# A minibinder against a peptidase A2 domain

The surface covered by the binder lay on a peptidase A2 domain-containing protein. It ran from a polar loop and a nearby strand, across a short helix bearing hydrophobic side chains and a glutamate, to a helical patch of leucines and a phenylalanine.

Target sequence: MGTFRYPIVVYDPEGKNKREIQALVDTGATYTWIPRPILEDLGYRPSFKQRLRLADGNIIVRDGCEAVVEIDGARRTTVVIFGDPDSEALLGAVTLEQFSLAPDPVTKRLIPVEALLMGFLNRPS

Starting binder, 87 residues: SKEDYIRETRATIRLLKRLRRNAKRRGYRPIAMALRFFIRILKPYREIFRLTDDEEDRQELLDFILNEIDNFFKRYLDEIEELKREN

In silico complex, binder last:
Amino acid sequence: MGTFRYPIVVYDPEGKNKREIQALVDTGATYTWIPRPILEDLGYRPSFKQRLRLADGNIIVRDGCEAVVEIDGARRTTVVIFGDPDSEALLGAVTLEQFSLAPDPVTKRLIPVEALLMGFLNRPS
Amino acid sequence: SKEDYIRETRATIRLLKRLRRNAKRRGYRPIAMALRFFIRILKPYREIFRLTDDEEDRQELLDFILNEIDNFFKRYLDEIEELKREN
């Protein structure tokens, strides 16, 4: 239930060039993942390595950096993992927390976390 | 009953807060941030459960958020078990 796609914008470090992409909302993922070609085309380069545990329990190591991301008009620098070229972008829990956004289980949209109660009360019966 | 859902939510929040304090102490910053995210989402659920009369609605909401937390715990099983062992 907790997955749906959501538009995000990734900016180059100076905020000049951008890419709008669809990211799968995955609150079970700690970090946001963006396919490597997208990050490299914007000029990002790996700045650290991150140990990650997959759902099957296996541990992998991936490149990471900090990237400028915009969601619903708000812009923040967030940790991102360089994903495989054909992979899906994921929007992870750390990024969602930074933006104070939560998935609304009724509408399957991102809303401000403080709006969860009102979103529930307004759901169609 | 409504009280069962509220009680489970409170217990989950207490566990997550303890884990977050321990994660901050160990310098596990991204884990601490993810734990804060789940804590912030769970807090309004206490009032939502109090205001909801339909058992099916309460169960759907609880299943959603607990499954998301469980998926997070599974991805960091060793770290979460380490944090649980601290006071």
């Amino acid at each position: 239930m907790g997955t749906f796609r959501y538009p995000i914008v990734v900016y180059d470090p100076e905020g000049k060039n951008k890419r709008e992409i669809q990211a799968l909302v995955d609150t079970g993922a700690t970090y946001t993942w963006i396919p490597r070609p997208i990050l490299e085309d914007l000029g990002y380069r790996p700045s650290f390595k991150q140990r990650l545990r997959l759902a099957d329990g296996n541990i992998i190591v991936r490149d990471g950096c900090e990237a400028v991301v915009e969601i619903d008009g708000a812009r923040r620098t967030t940790v991102v993992i360089f994903g495989d070229p054909d992979s899906e972008a994921l929007l992870g829990a750390v990024t969602l927390e930074q933006f104070s956004l939560a998935p609304d289980p009724v509408t399957k949209r991102l809303i401000p976390v403080e709006a969860l109660l009102m979103g529930f009360l307004n759901r169609p019966s | 009953s409504k009280e069962d859902y509220i009680r489970e939510t409170r217990a989950t929040i207490r566990l997550l807060k303890r884990l977050r304090r321990n994660a901050k102490r160990r310098g596990y910053r991204p884990i601490a941030m993810a734990l804060r995210f789940f804590i912030r989402i769970l807090k309004p659920y206490r009032e939502i459960f109090r205001l909801t009369d339909d058992e099916e609605d309460r169960q759907e909401l609880l299943d959603f958020i607990l499954n998301e937390i469980d998926n997070f715990f599974k991805r960091y099983l060793d770290e979460i078990e380490e944090l649980k062992r601290e006071n």

The binder's second helix stretched from target Tyr31 and Val94, past Glu97, to Leu116, Leu117, Phe120 and Leu121. Its third helix met target Pro105, the loop from Asp26 to Thr30, and Arg53. All structures and effects on binding were computed predictions, not measurements. Each variant was made from the current lead, initially the starting binder.

## 1. I41E

The I41E variant was predicted to bind far less strongly than the current lead. Binder Ile41, in the second helix, had rested against target Ala102. The variant could not be placed reliably, but a charge probably suited these nonpolar surroundings poorly.

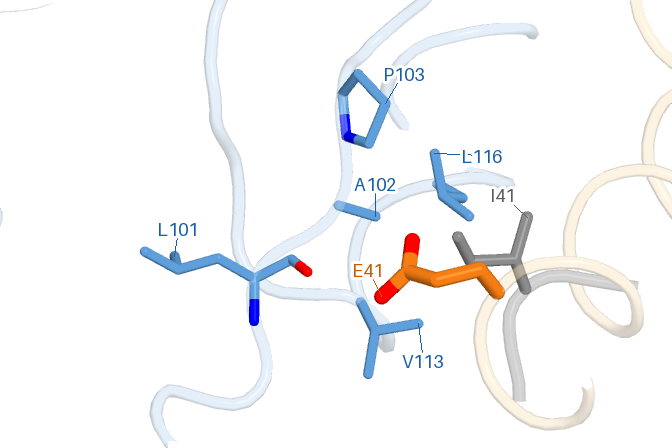
I41E laid onto the earlier pose near target Ala102, Val113 and Leu116, with the old side chain gray, the new one orange and target residues blue. These views use one predicted model apiece and draw its polar contacts as dashes; a bond that most other predictions lack is treated as absent in the text.

## 2. I41M/F64R

According to the prediction, I41M/F64R bound about as well as the current lead, which was kept. Binder Met41 only grazed target Pro103, Val113 and Leu116. In the third helix, Arg64 retained the phenylalanine's contacts with target Met1 and Pro105 but not Pro103. Binder Glu68 gained a hydrogen bond to the target Gly28 backbone, while Arg75 lost its salt bridge to target Asp26. Unlike glutamate, methionine kept position 41 nonpolar, which may explain the tolerance.

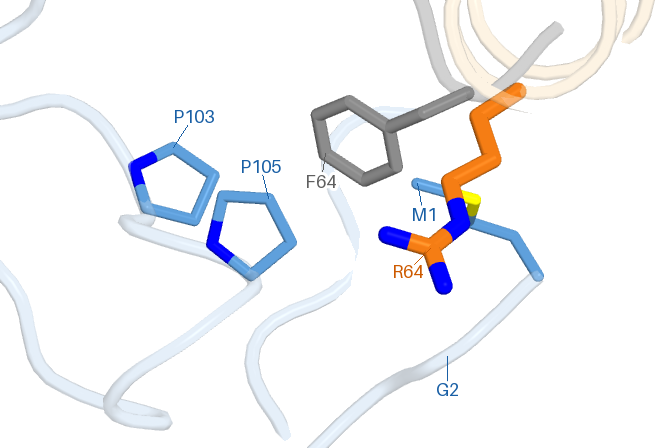
F64R beside target Met1, Pro103 and Pro105.

## 3. R36I/E79D

Relative to the current lead, R36I/E79D made the modelled interaction neither stronger nor weaker, and was not retained. Binder Ile36 still lay against target Glu97 but lacked the arginine's salt bridge. Binder Asp79 formed a salt bridge with target Arg53, which Glu79 had scarcely reached, and binder Tyr76 also met that arginine. The loss and gains may have cancelled.

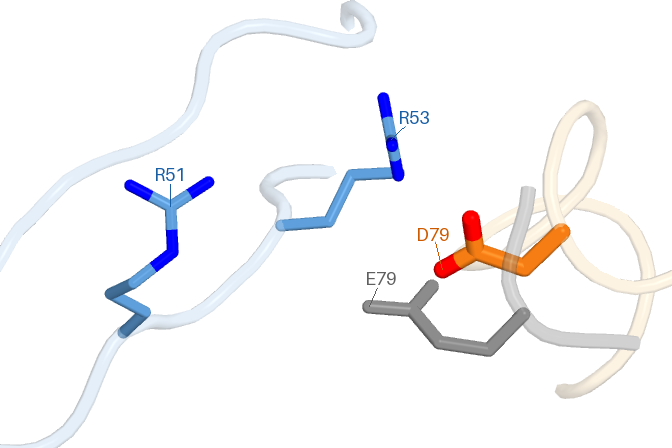
E79D with target Arg51 and Arg53.

## 4. M33E

The computed outcome of M33E was a less stable complex, so the current lead stood. Binder Met33 had covered target Val94 from the second helix, and the variant had no dependable binding geometry. Glutamate was probably a poor substitute for a flexible, hydrophobic chain against valine.

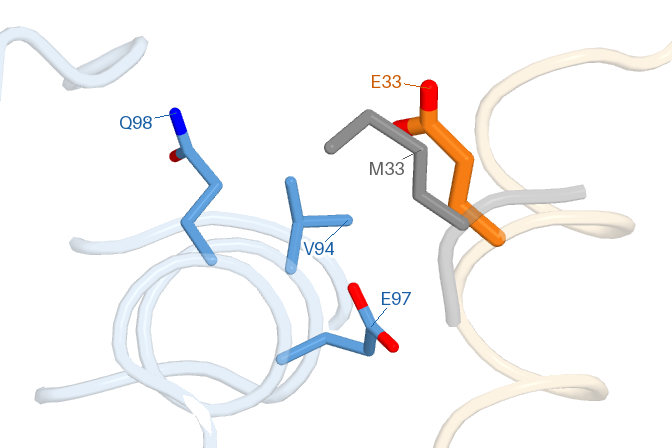
M33E near target Val94, Glu97 and Gln98.

## 5. A34G/D78S

A34G/D78S in the binder left predicted binding essentially as it was, and was set aside. Gly34 gave up the alanine's faint contact with target Ala93, and Ser78 replaced a salt bridge to target Arg53 with a glancing touch. Elsewhere, binder Asp57 met target Phe120. The salt bridge appeared dispensable in this combination.

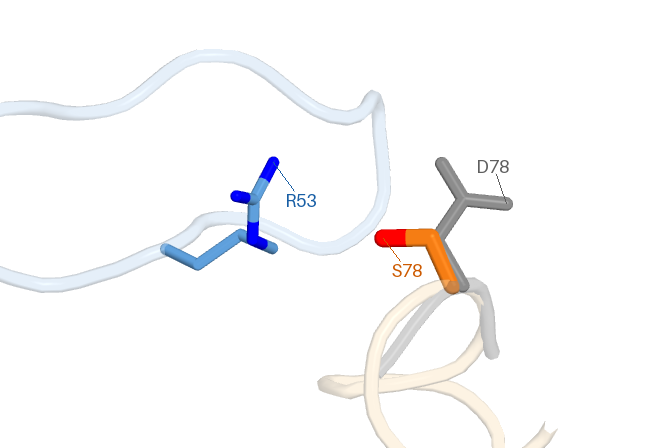
D78S beside target Arg53, with the old binder laid onto the new pose.

## 6. F37A/E79W

The F37A/E79W variant was computed to bind far more weakly than the current lead. Binder Phe37 had nestled among target Thr27, Ala93, Leu96 and Glu97, whereas Glu79 only brushed target Arg53. No trustworthy arrangement emerged for the variant. Losing the ring's hydrophobic bulk seemed the likelier cause, though neither mutation was tested alone.

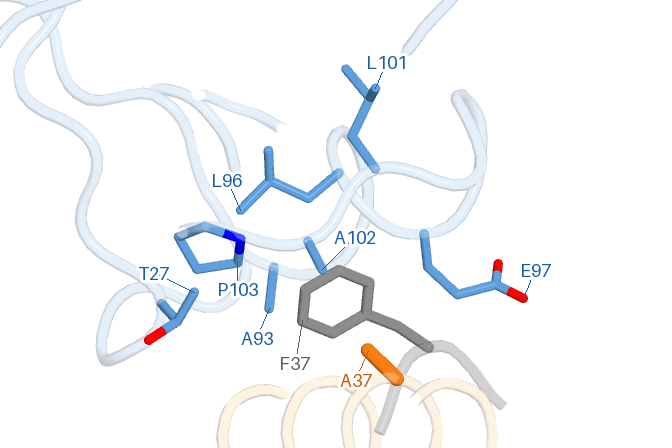
F37A among target Thr27, Ala93, Leu96 and Glu97.

## 7. R40G/F72L

The prediction had R40G/F72L binding much worse than the current lead. Binder Arg40 had made a salt bridge to target Glu97, a hydrogen bond to Ser100 and a contact with Val113. Binder Phe72 had skimmed target Gly28 and Thr30. The variant's placement was uncertain. Glycine removes side-chain interactions and can loosen a helix, but the leucine may also have contributed.

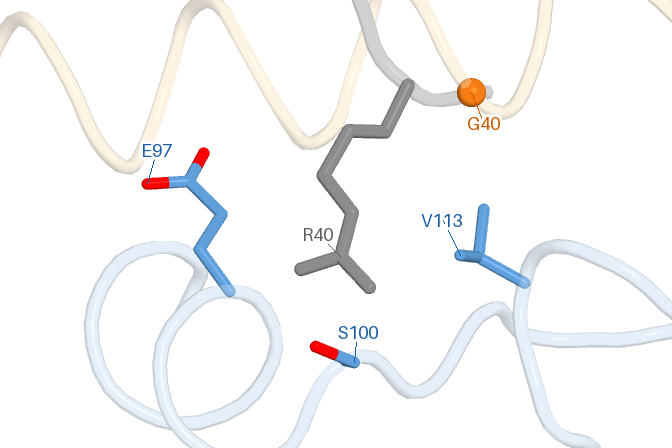
R40G with target Glu97, Ser100 and Val113.

## 8. F72I

Compared with the current lead, F72I weakened the predicted interaction and was dropped. The variant could not be positioned with confidence, and the light contact of binder Phe72 with target Gly28 and Thr30 did not explain the loss. A beta-branched side chain may have fitted the third helix less well.

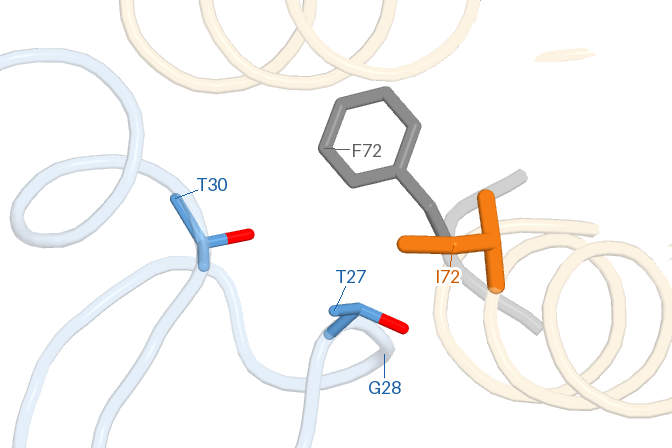
F72I near target Thr27, Gly28 and Thr30.

## 9. L61V

With L61V, the computed stability of the complex was about unchanged, and the current lead remained. Binder Val61 touched target Pro105, as leucine had. Target Pro103 exchanged binder Phe64 for Phe37 as a partner, binder Arg58 reached target Phe120, and binder Arg75 left target Ala29. A smaller hydrophobic residue evidently sufficed here.

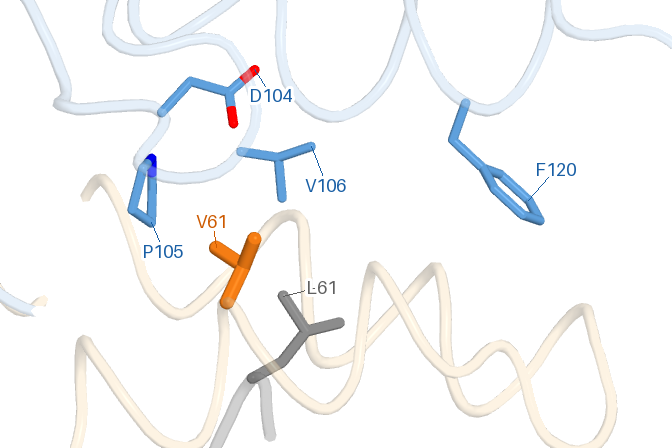
L61V beside target Pro105, Val106 and Phe120.

## 10. D57M

D57M in the binder strengthened predicted binding, and this variant became the current lead. Asp57, in the third helix, had made no consistent contact with the target. Met57 lay against target Phe120, and binder Phe37 added a contact with target Pro103. Replacing a carboxylate with a nonpolar chain plausibly suited the aromatic patch.

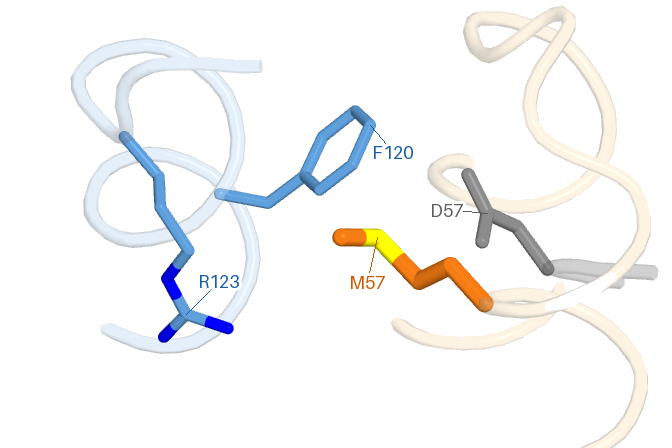
D57M with target Phe120 and Arg123.

## 11. R75L

The R75L variant was expected to bind about as strongly as the current lead and was not carried forward. Binder Arg75 had formed a salt bridge with target Asp26 and a hydrogen bond to the Gly28 backbone, while lying along Gly28, Ala29 and Arg53. Leu75 kept only the backbone hydrogen bond to target Arg53 and added contact with Leu54. Binder Arg40 also lost a salt bridge to target Glu114. The new hydrophobic contact may have offset the polar losses.

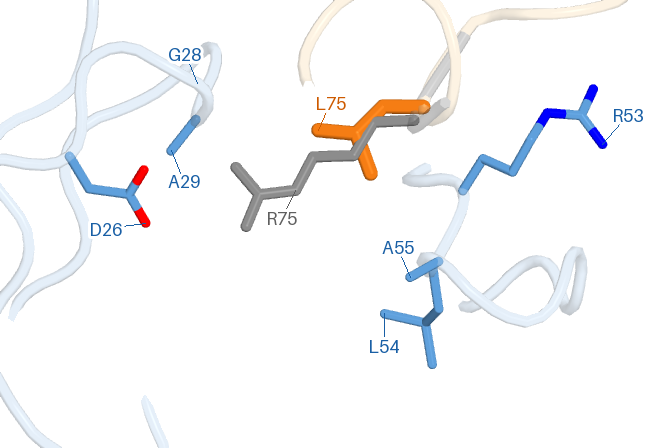
R75L among target Asp26, Gly28, Arg53 and Leu54.

## 12. I48Y/F64Y

By the prediction, I48Y/F64Y bound far better than the current lead and replaced it, with D57M retained. In the preceding lead, binder Ile48 touched target Phe120, whereas Tyr48 spanned Phe120 and Leu121. Binder Tyr64 kept target Pro105 but released Pro103.

Nearby, binder Tyr45 settled against target Leu116 and Phe120, binder Ile41 shifted from target Leu116 to Val113, and binder Met57 left target Phe120. Broader aromatic coverage of the hydrophobic helix could explain the gain, but neither mutation could be credited alone.

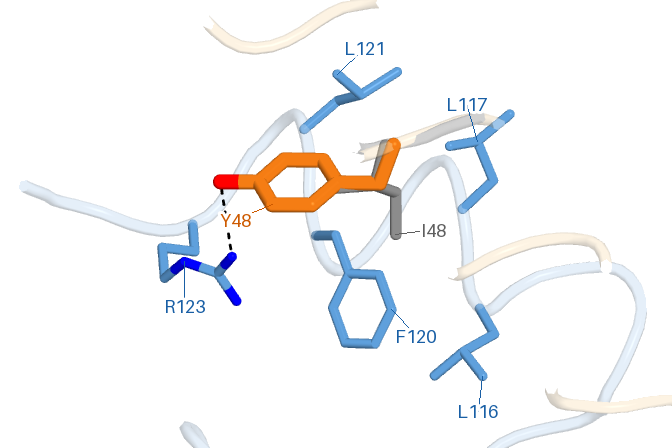
I48Y near target Leu116, Leu117, Phe120 and Leu121.

## 13. E60I/L61W

Against the current lead, E60I/L61W made the modelled interaction weaker and was discarded. Binder Ile60 touched target Met1, as glutamate had. Binder Leu61 had by now contacted target Met1 and Phe120, and Trp61 kept only Phe120. Binder Ile41 and Leu51 lost target Val113 and Leu121 respectively, although Glu68 gained a hydrogen bond to the target Gly28 backbone. The bulky indole may have disturbed the fit, but its effect was not isolated.

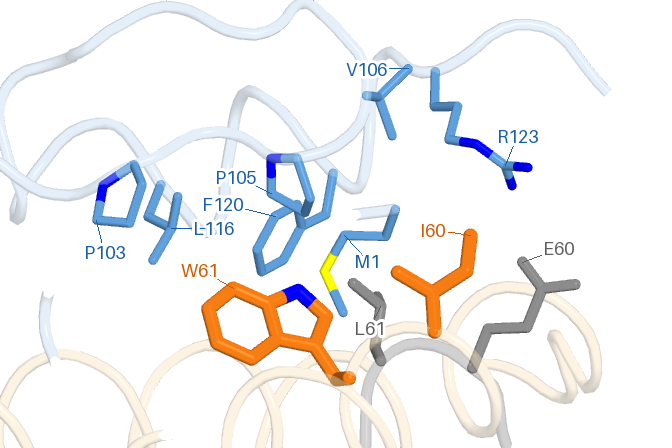
E60I/L61W with target Met1, Pro105 and Phe120.

## 14. F37L

The predicted result of F37L was a complex of much the same stability, so Phe37 stayed. Binder Leu37 held target Ala93, Leu96 and Glu97 but lost the ring's reach to Thr27 and Pro103. Binder Met33 and Arg40 gained contacts with target Glu97 and Ser100 respectively, while binder Ile41 lost target Val113. The site apparently accepted hydrophobic bulk without an aromatic ring.

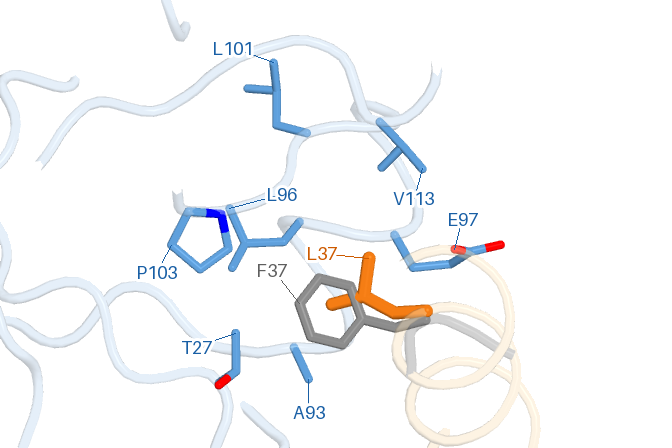
F37L among target Thr27, Ala93, Leu96, Glu97 and Pro103.

## 15. A34M

A34M in the binder weakened computed binding, and the current lead was kept. Ala34 had only grazed target Ala93, while Met34 pressed against target Gly28, Thr30 and Ala93. However, binder Phe37, Arg75 and Tyr76 lost their packing with target Pro103, Ala29 and Thr30 respectively. The longer chain probably crowded a tight space, making its contacts at the expense of others.

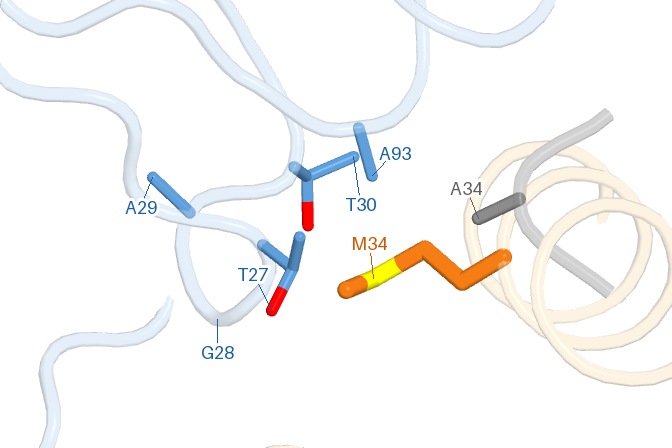
A34M beside target Gly28, Thr30 and Ala93.

## 16. Y76N

The Y76N variant was predicted to bind more strongly than the current lead and took its place. Binder Tyr76 had both leaned on target Thr30 and hydrogen-bonded to it, and Asn76 kept just the hydrogen bond. Binder Phe72 now met target Gly28, and binder Leu77 met target Arg53. A smaller polar residue may have let the third helix seat better against the loop.

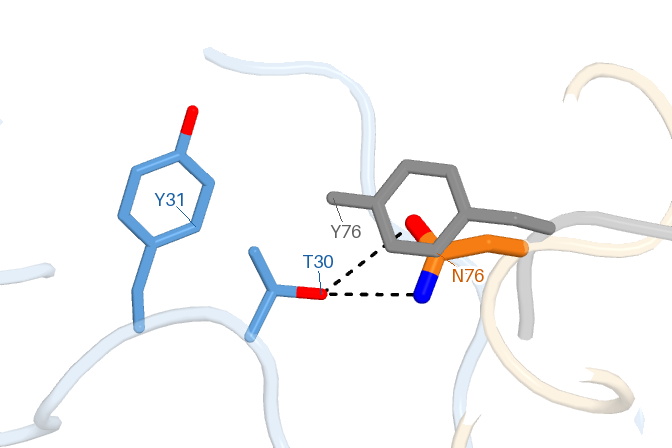
Y76N with target Thr30 and Tyr31.

## 17. F37Y

According to the prediction, F37Y bound much like the current lead, and it was not adopted. Binder Tyr37 preserved the contacts with target Thr27, Ala93, Leu96 and Glu97. It traded the Pro103 contact and a backbone hydrogen bond to Glu97 for contact with target Leu101 and a hydrogen bond to that residue's backbone. Binder Phe72 also reached target Thr30. The hydroxyl seemed to be accommodated without net benefit.

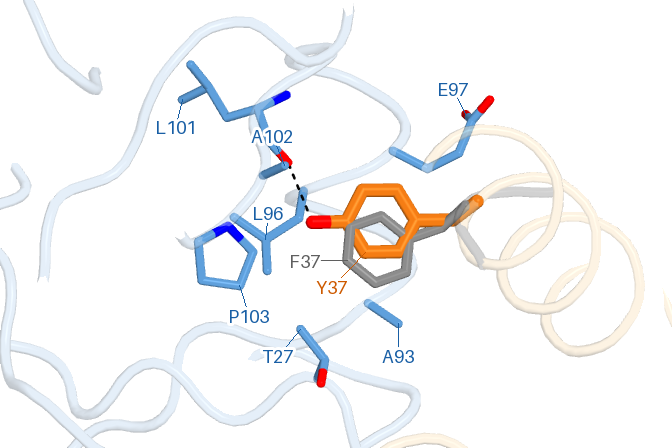
F37Y among target Leu96, Glu97, Leu101 and Pro103.

## The final design and the target's preferences

The best design was variant 16, carrying I48Y/D57M/F64Y/Y76N, and it was predicted to bind far better than the start.

Final sequence: SKEDYIRETRATIRLLKRLRRNAKRRGYRPIAMALRFFIRILKPYREYFRLTDDEEMRQELLDYILNEIDNFFKRNLDEIEELKREN

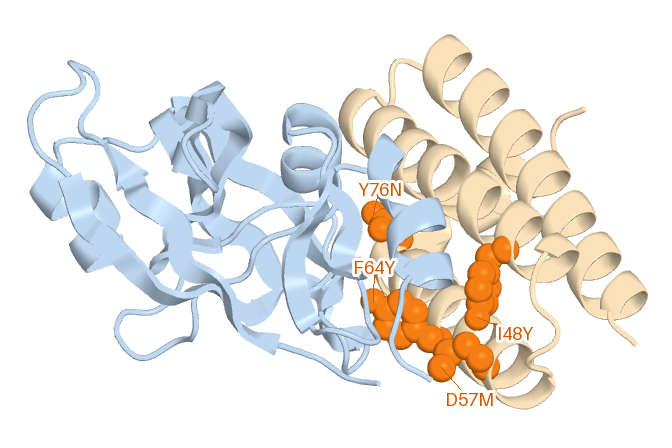
The whole final complex, with the target pale blue, the binder pale orange and side chains that differ from the start as orange spheres.

The predictions favored a hydrophobic face on the binder's second helix. This meant methionine at 33 against target Val94, phenylalanine, leucine or tyrosine at 37 against target Ala93 and Leu96, and a nonpolar residue at 41 near target Ala102 and Val113. Binder Arg40, paired with target Glu97, seemed worth keeping, although it was never changed alone.

At the target's Leu116, Phe120 and Leu121 patch, the favored design presented the rings of binder Tyr45 and Tyr48, the latter introduced together with Tyr64 over target Pro105. Methionine was preferred to aspartate at binder position 57, where it finally lay against target Val106. Beside target Gly28 and Thr30, the predictions favored a small residue at binder position 34, phenylalanine at 72 and a compact hydrogen-bonding residue at 76. The salt bridges from binder positions 36, 75 and 78 appeared replaceable in the combinations tried.

The predictions argued against glutamate at binder positions 33 and 41, a long side chain at 34 and isoleucine at 72. On the less certain evidence of paired mutations, they also argued against stripping the side chains at 37 or 40, and against combining isoleucine at 60 with tryptophan at 61.